# Substitutions in a minibinder against phage antitermination protein Q

The target is phage antitermination protein Q.

Target sequence: MKFELETLLEWWADWSAKREDNGLGFGCSRFNRLMASGELPPRDDFRVLLPYGVDGDGIGSLVDQAICRLNPNRRQVIMVEYQRIGTQEAKAKALGITRKAYERRLSNARLNLVADLSVKKLLKAY

Starting binder sequence: SPRLERLHEGHLRRIRRSPRPRRAYHSGKFTTLLLIMKAEEQGDRAAVAQLRRYLRELEEEYRRRQ

This is the structural model for those sequences.
Amino acid sequence: MKFELETLLEWWADWSAKREDNGLGFGCSRFNRLMASGELPPRDDFRVLLPYGVDGDGIGSLVDQAICRLNPNRRQVIMVEYQRIGTQEAKAKALGITRKAYERRLSNARLNLVADLSVKKLLKAY
Amino acid sequence: SPRLERLHEGHLRRIRRSPRPRRAYHSGKFTTLLLIMKAEEQGDRAAVAQLRRYLRELEEEYRRRQ
């Protein structure tokens, strides 16, 4: 059994979006909400109480750091590709580059991520 | 396992209803793969079989949405 880069990046985008919901302008986290209300928020009870000790935040943070290690142009194209809705043509236009340049940067970004030691280790894990 | 079934039904629901079915599918798939890996480490063969079946169901649901 083996994790694919595409699956990991789509999961990361999902994980990242959920973090943004809690961080922008309010400082609300699961802990802060517990302190304020006296109850742990049920964002996803199965993650907190999932059998076998599944730690999504550890994996998400690892992938996030690998994306941060990309050069700015490659990082930007990963963020746009996986976090925005739309065709690659529309995404390339939004960045002010040709679709060909967009595809090239995206391909290079994916190659950098697969070669990243932390991501490589994660993709080979099970 | 009622907890595993409840989680899986949530993943299926997201794939059916989300404006981002690809993201819903891969997110649910990744979580299911993590659970399989952990269940294997603990020798829970019934859970592994159940989760592998769930993995196939996620893929089938995603194909229907395509």

All structures and effects on binding described here are computed predictions, not measurements.

## Helix 2 and the target's N-terminal region

If H26A is tested, it should come out behind the starting binder, which serves as the parent sequence until a variant improves on it. In binder helix 2, H26 hydrogen-bonds to target T7 and rests against target T7 and E10. Alanine still touches both but cannot form the hydrogen bond, which probably accounts for the loss.

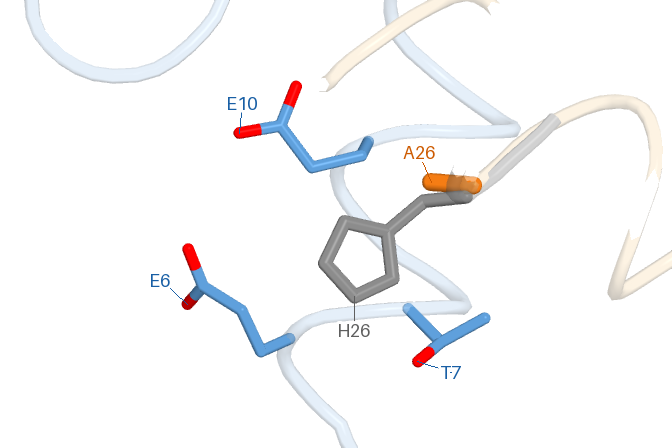
H26A beside target E6, T7 and E10, with the old side chain gray, the new one orange and target residues blue. Here and below, any dashes link polar atoms that lie close in one sampled model; the text counts only contacts that most of the models share.

Given F30R/Q42I, the variant is expected to fall far short of the parent sequence in binding. Binder F30 sits among target F3, T7, L8, W11 and I59, while binder Q42 lies against target Y52. The variant cannot be placed reliably on the target. A charge in the largely nonpolar pocket is a plausible cause, although the substitutions are not separated here.

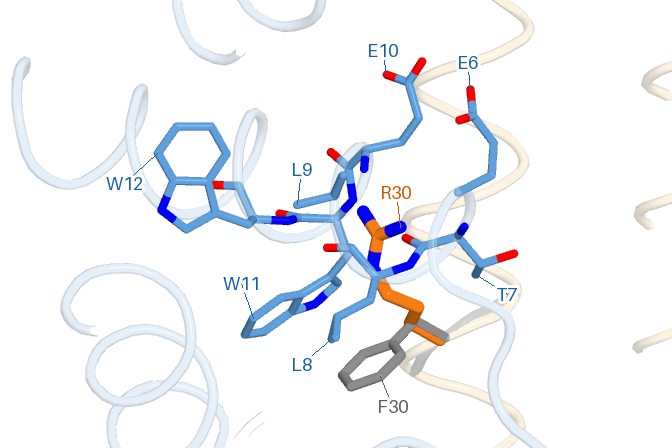
F30R, overlaid on the parent's pose, near target T7, L8 and W11.

With F30K alone, the binder's predicted hold is far looser. The aromatic ring gives way to a flexible, charged side chain, and again no dependable binding mode emerges. Lysine would presumably have to shed water to enter this pocket, with little compensation.

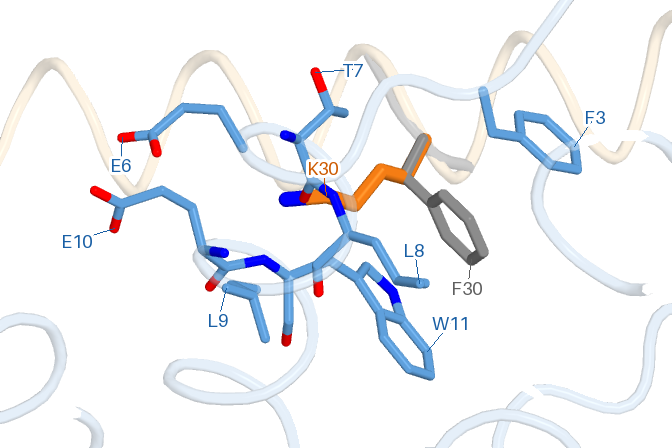
F30K, overlaid on the parent's pose, near target F3, L8 and W11.

If R23H/S27F is tested, it should finish far behind the parent sequence. In helix 2, binder R23 forms a salt bridge with target D14 and a hydrogen bond to the backbone of target A13, while binder S27 hydrogen-bonds to the same aspartate. The new rings preserve packing but none of these bonds. Binder R20 also loses its bond to the backbone of target Q83, while binder T31 gains one to target W11. Depriving the aspartate of polar partners may explain the result, but neither substitution can be singled out.

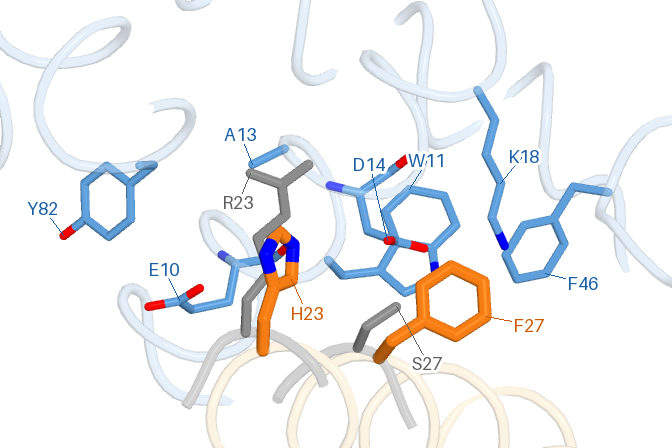
R23H/S27F beside target W11, A13 and D14.

## Helix 1 positions away from the target

Given E9Q, the variant is expected to equal the parent sequence in binding. Neither side chain at binder position 9 makes lasting contact with the target, so the charge seems dispensable. A hydrogen bond from binder R3 to the backbone of target L49 disappears without evident cost.

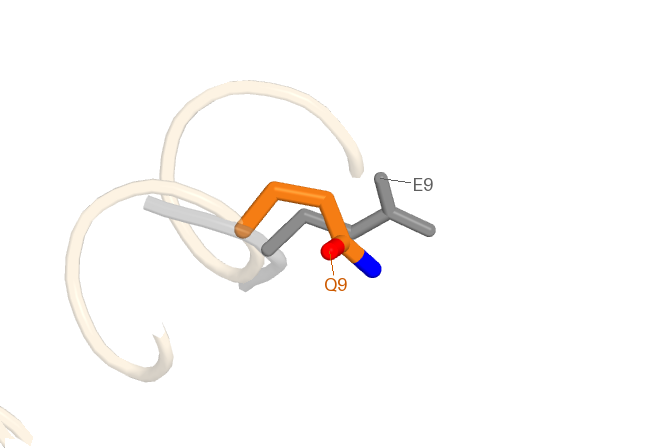
E9Q, with no target residue close enough to be drawn.

With R6I, the modelled hold is neither tighter nor looser. Neither arginine nor isoleucine engages the target steadily, which may be why such different chemistry is tolerated. Neither E9Q nor R6I is carried forward.

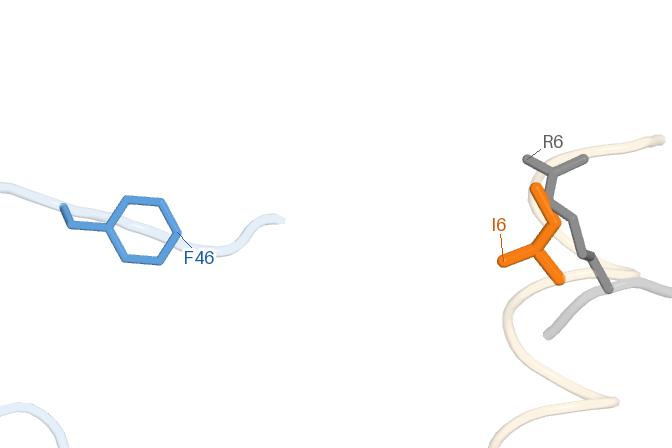
R6I with target F46.

## The nonpolar surface and its rim

If F30N is tested, it should trail the parent sequence by a wide margin. The binder loses its well-defined position on the target. Asparagine is uncharged, so the pocket around target F3, W11 and I59 appears to disfavor polar groups generally, perhaps because their hydrogen bonds go unsatisfied.

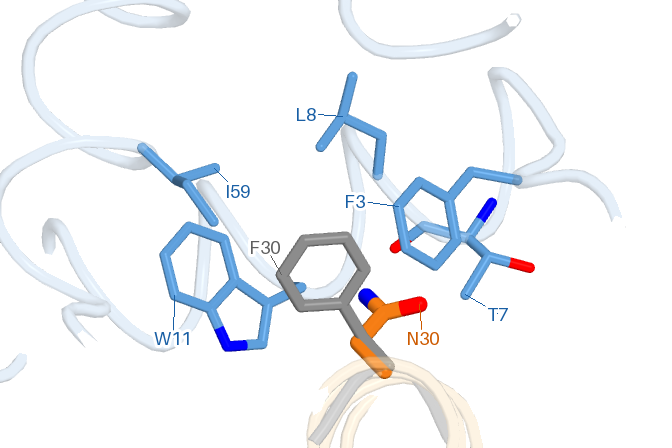
F30N, overlaid on the parent's pose, near target F3, W11 and I59.

Given R6I/K29V, binding is expected to fall short of that of the parent sequence. Binder position 6 stays out of steady contact, and both lysine and valine at position 29, in helix 2, only graze target T7. Because R6I alone is neutral, K29V is the likelier cause. The contacts offer no clear reason, though valine removes a positive charge near target E4 and suits helices less well.

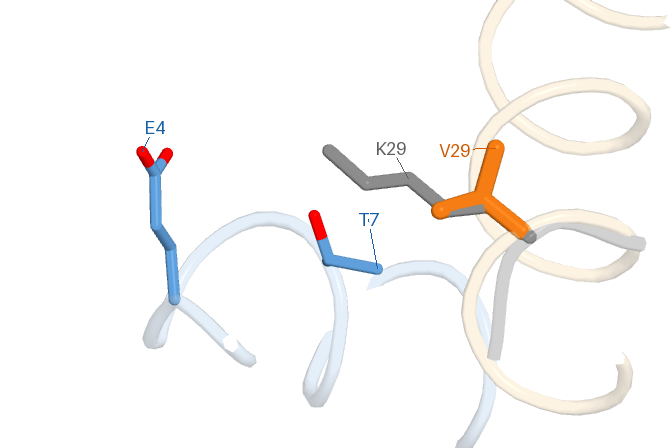
K29V near target E4 and T7.

With F30A, the predicted hold is about unchanged. Alanine keeps contact with target F3 and W11 but no longer reaches target T7, L8 or I59, and binder S27 slips off target W11. Set against the polar replacements, this suggests that staying nonpolar matters more here than filling the pocket.

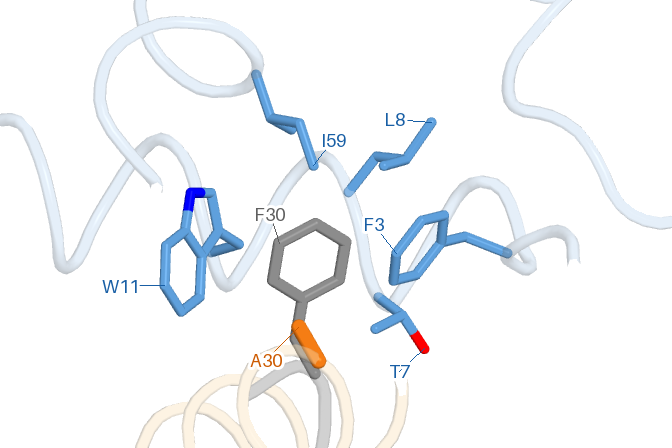
F30A among target F3, T7, L8, W11 and I59.

If L33D is tested, it should come out behind the parent sequence. Both side chains reach from helix 2 to target M1 and F3. The contact persists, but a carboxylate is probably a poorer partner than leucine for these hydrophobic residues.

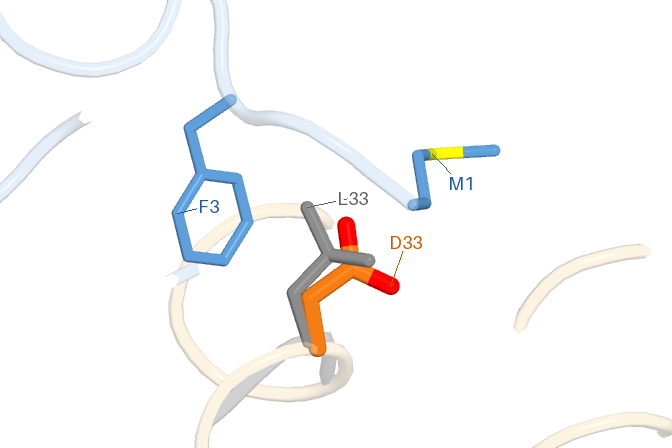
L33D beside target M1 and F3.

Given L7D, the variant is expected to bind far more weakly than the parent sequence. Binder L7, in helix 1, only brushes target L50, yet the aspartate variant has no reliable placement. So light a contact hardly explains the loss; the charge may be unwelcome in nonpolar surroundings, or may disturb the binder's fold.

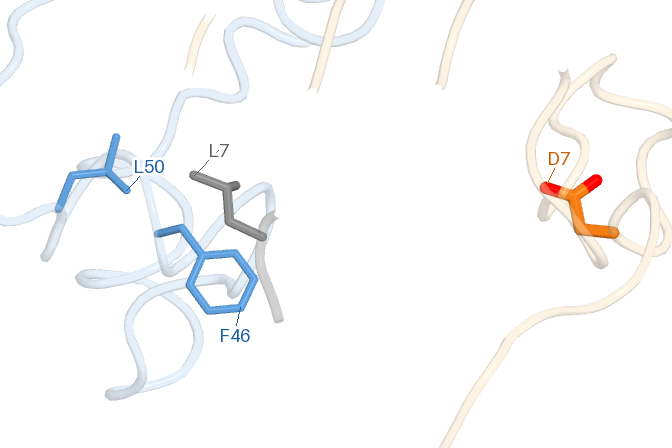
L7D, overlaid on the parent's pose, near target F46 and L50.

With K29A/E40D, the computed hold is looser. Both helix 2 side chains shorten, ending the glancing contacts of binder K29 with target T7 and binder E40 with target M1. Elsewhere, target Y52 exchanges binder K38 for L4, and binder R23 and T31 gain polar contacts. The result fits a useful role for lysine at position 29, but E40D may also contribute.

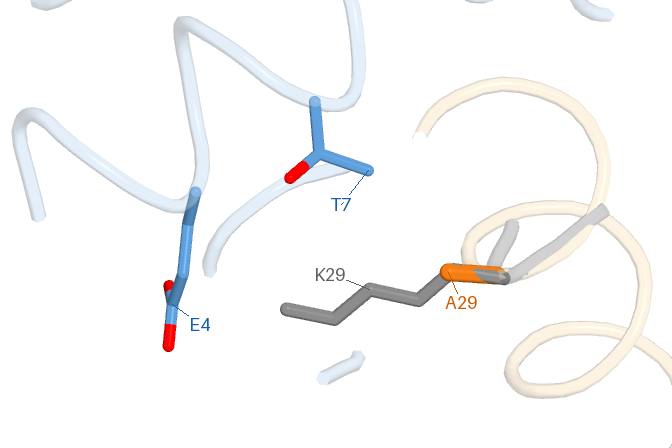
K29A near target E4 and T7.

## The loop beside target I85

If P19R is tested, it should come out ahead of the parent sequence. Proline, in the loop between binder helices 1 and 2, has no lasting target contact, whereas arginine just reaches target I85. This small contact may help, as may freeing the backbone from proline's constraint. The variant becomes the parent sequence.

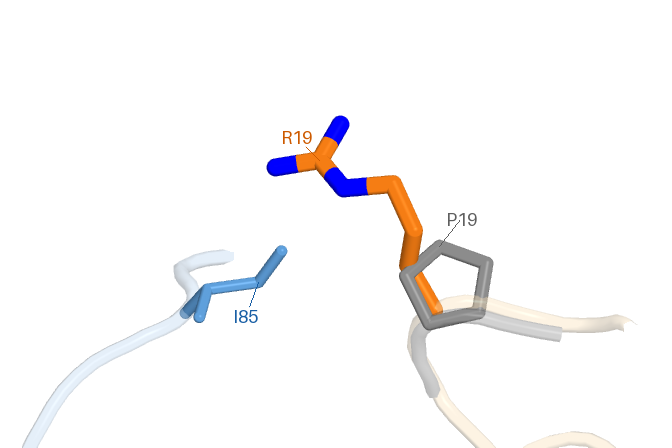
P19R beside target I85.

Given R20N, the variant is expected to fall short of the new parent sequence in binding. Binder R20 lies against target I85 and hydrogen-bonds to the backbone of target Q83. Asparagine does neither, probably because it is too short. New bonds from binder R23 to target E10 and binder T31 to target W11 do not make up the difference.

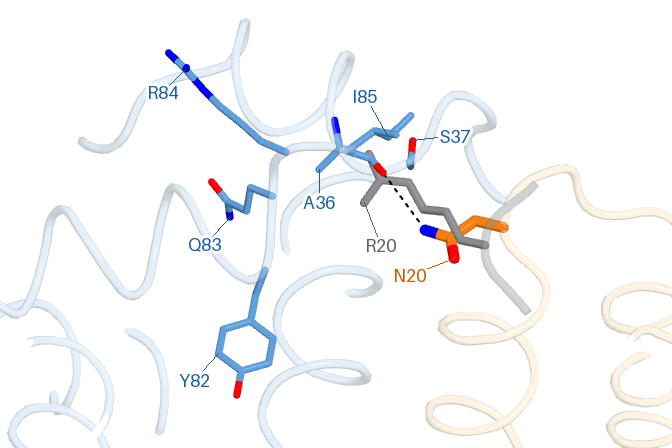
R20N near target Q83, R84 and I85.

## The end of helix 1, and helix 3

With R17T/Y54N, the predicted hold is tighter. Neither binder position 17, in helix 1, nor position 54, in helix 3, contacts the target steadily before or after. Binder H26 gains packing with target E6, and binder L35 with target V54, while binder S27, F30 and L34 lose some. The effect may be an indirect adjustment of the helices and cannot be assigned to either substitution. Both are carried forward.

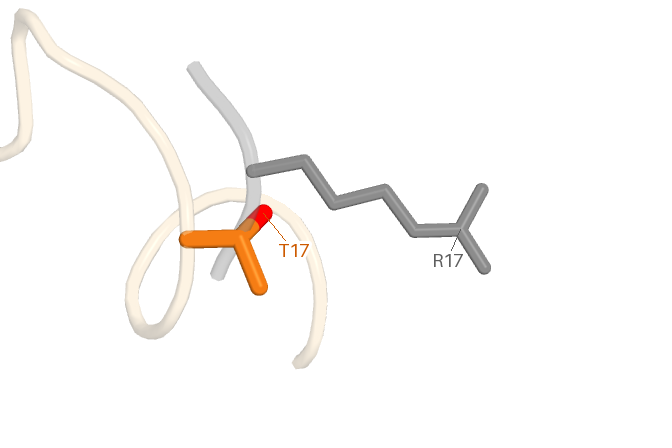
R17T, with no target residue close enough to be drawn.

If R52E is tested, it should land far behind the parent sequence. This helix 3 position has no steady target contact with either charge. However, the newly gained packing of binder H26 and L35 disappears, as does a salt bridge that the parent makes between binder K29 and target E4. Binder L34 and M37 now meet target Y126. The charge reversal may shift helix 2 or repel acidic target residues, but the contacts do not settle this.

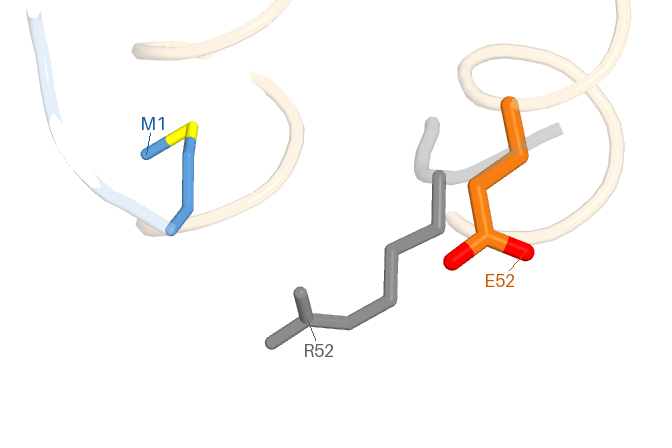
R52E with target M1.

## The patch around target L50

Given T31I, the variant is expected to surpass the parent sequence in binding. Binder T31, in helix 2, rests on target L50, whereas isoleucine spans target L50 and W11. Neighboring binder F30 gains target T7 and G56 and gives up target L8. Hydrocarbon in place of a hydroxyl probably suits this hydrophobic patch; the threonine hydrogen bond gained earlier accompanied only variants predicted to be weaker. T31I joins the parent sequence.

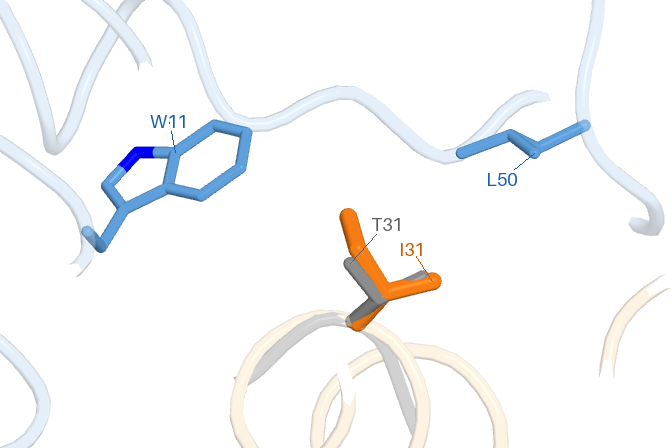
T31I beside target W11 and L50.

With L7A, the modelled hold is neither tighter nor looser, and the substitution is not kept. In this parent, binder L7 sits against target L50, while alanine only skims target F46 and L50. Binder L35 gains contact with target Y52, and binder K38 loses target V54. Although the parents differ, the contrast with L7D suggests that charge is more damaging here than lost bulk.

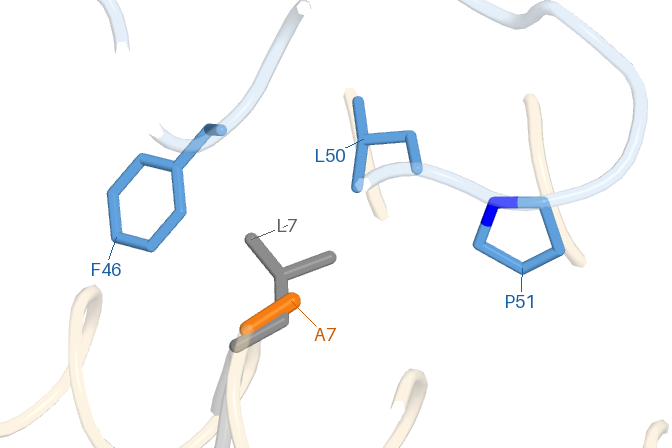
L7A near target F46, L50 and P51.

## The interface as a whole

The best design carries R17T/P19R/T31I/Y54N and is predicted to bind far better than the starting binder, with a confidently modelled interface.

Final binder sequence: SPRLERLHEGHLRRIRTSRRPRRAYHSGKFITLLLIMKAEEQGDRAAVAQLRRNLRELEEEYRRRQ

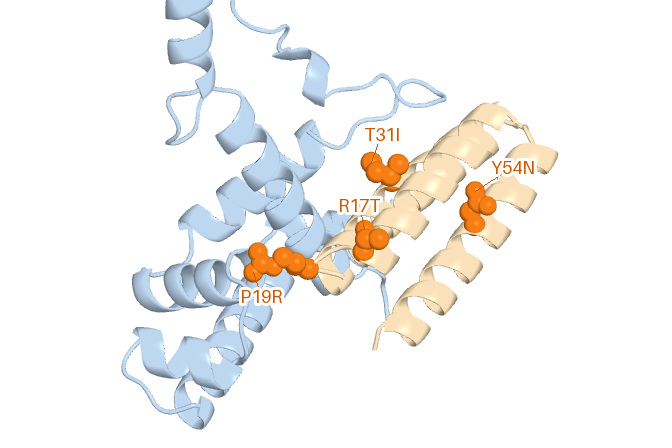
The final complex, with the target pale blue, the binder pale orange and the side chains that differ from the start as orange spheres.

The predictions favor a nonpolar face on binder helix 2: phenylalanine or alanine at position 30, isoleucine at 31 against target W11 and L50, and leucine at 33 against target F3. Binder position 7 accepts leucine or alanine.

Around this face, they favor polar side chains that reach specific partners: binder H26 for target T7, binder R20 for the backbone of target Q83, and probably binder K29 for target E4. Binder R23 and S27, tested only together, are best retained beside target D14. Arginine is preferred to proline at binder position 19, and T17 with N54 is favored as a pair, while positions 6 and 9 tolerate the changes tried.

In the binder, the predictions argue against polar or charged residues at position 30, aspartate at 7 or 33, and reversing the charge of R52, even though it makes no steady contact with the target.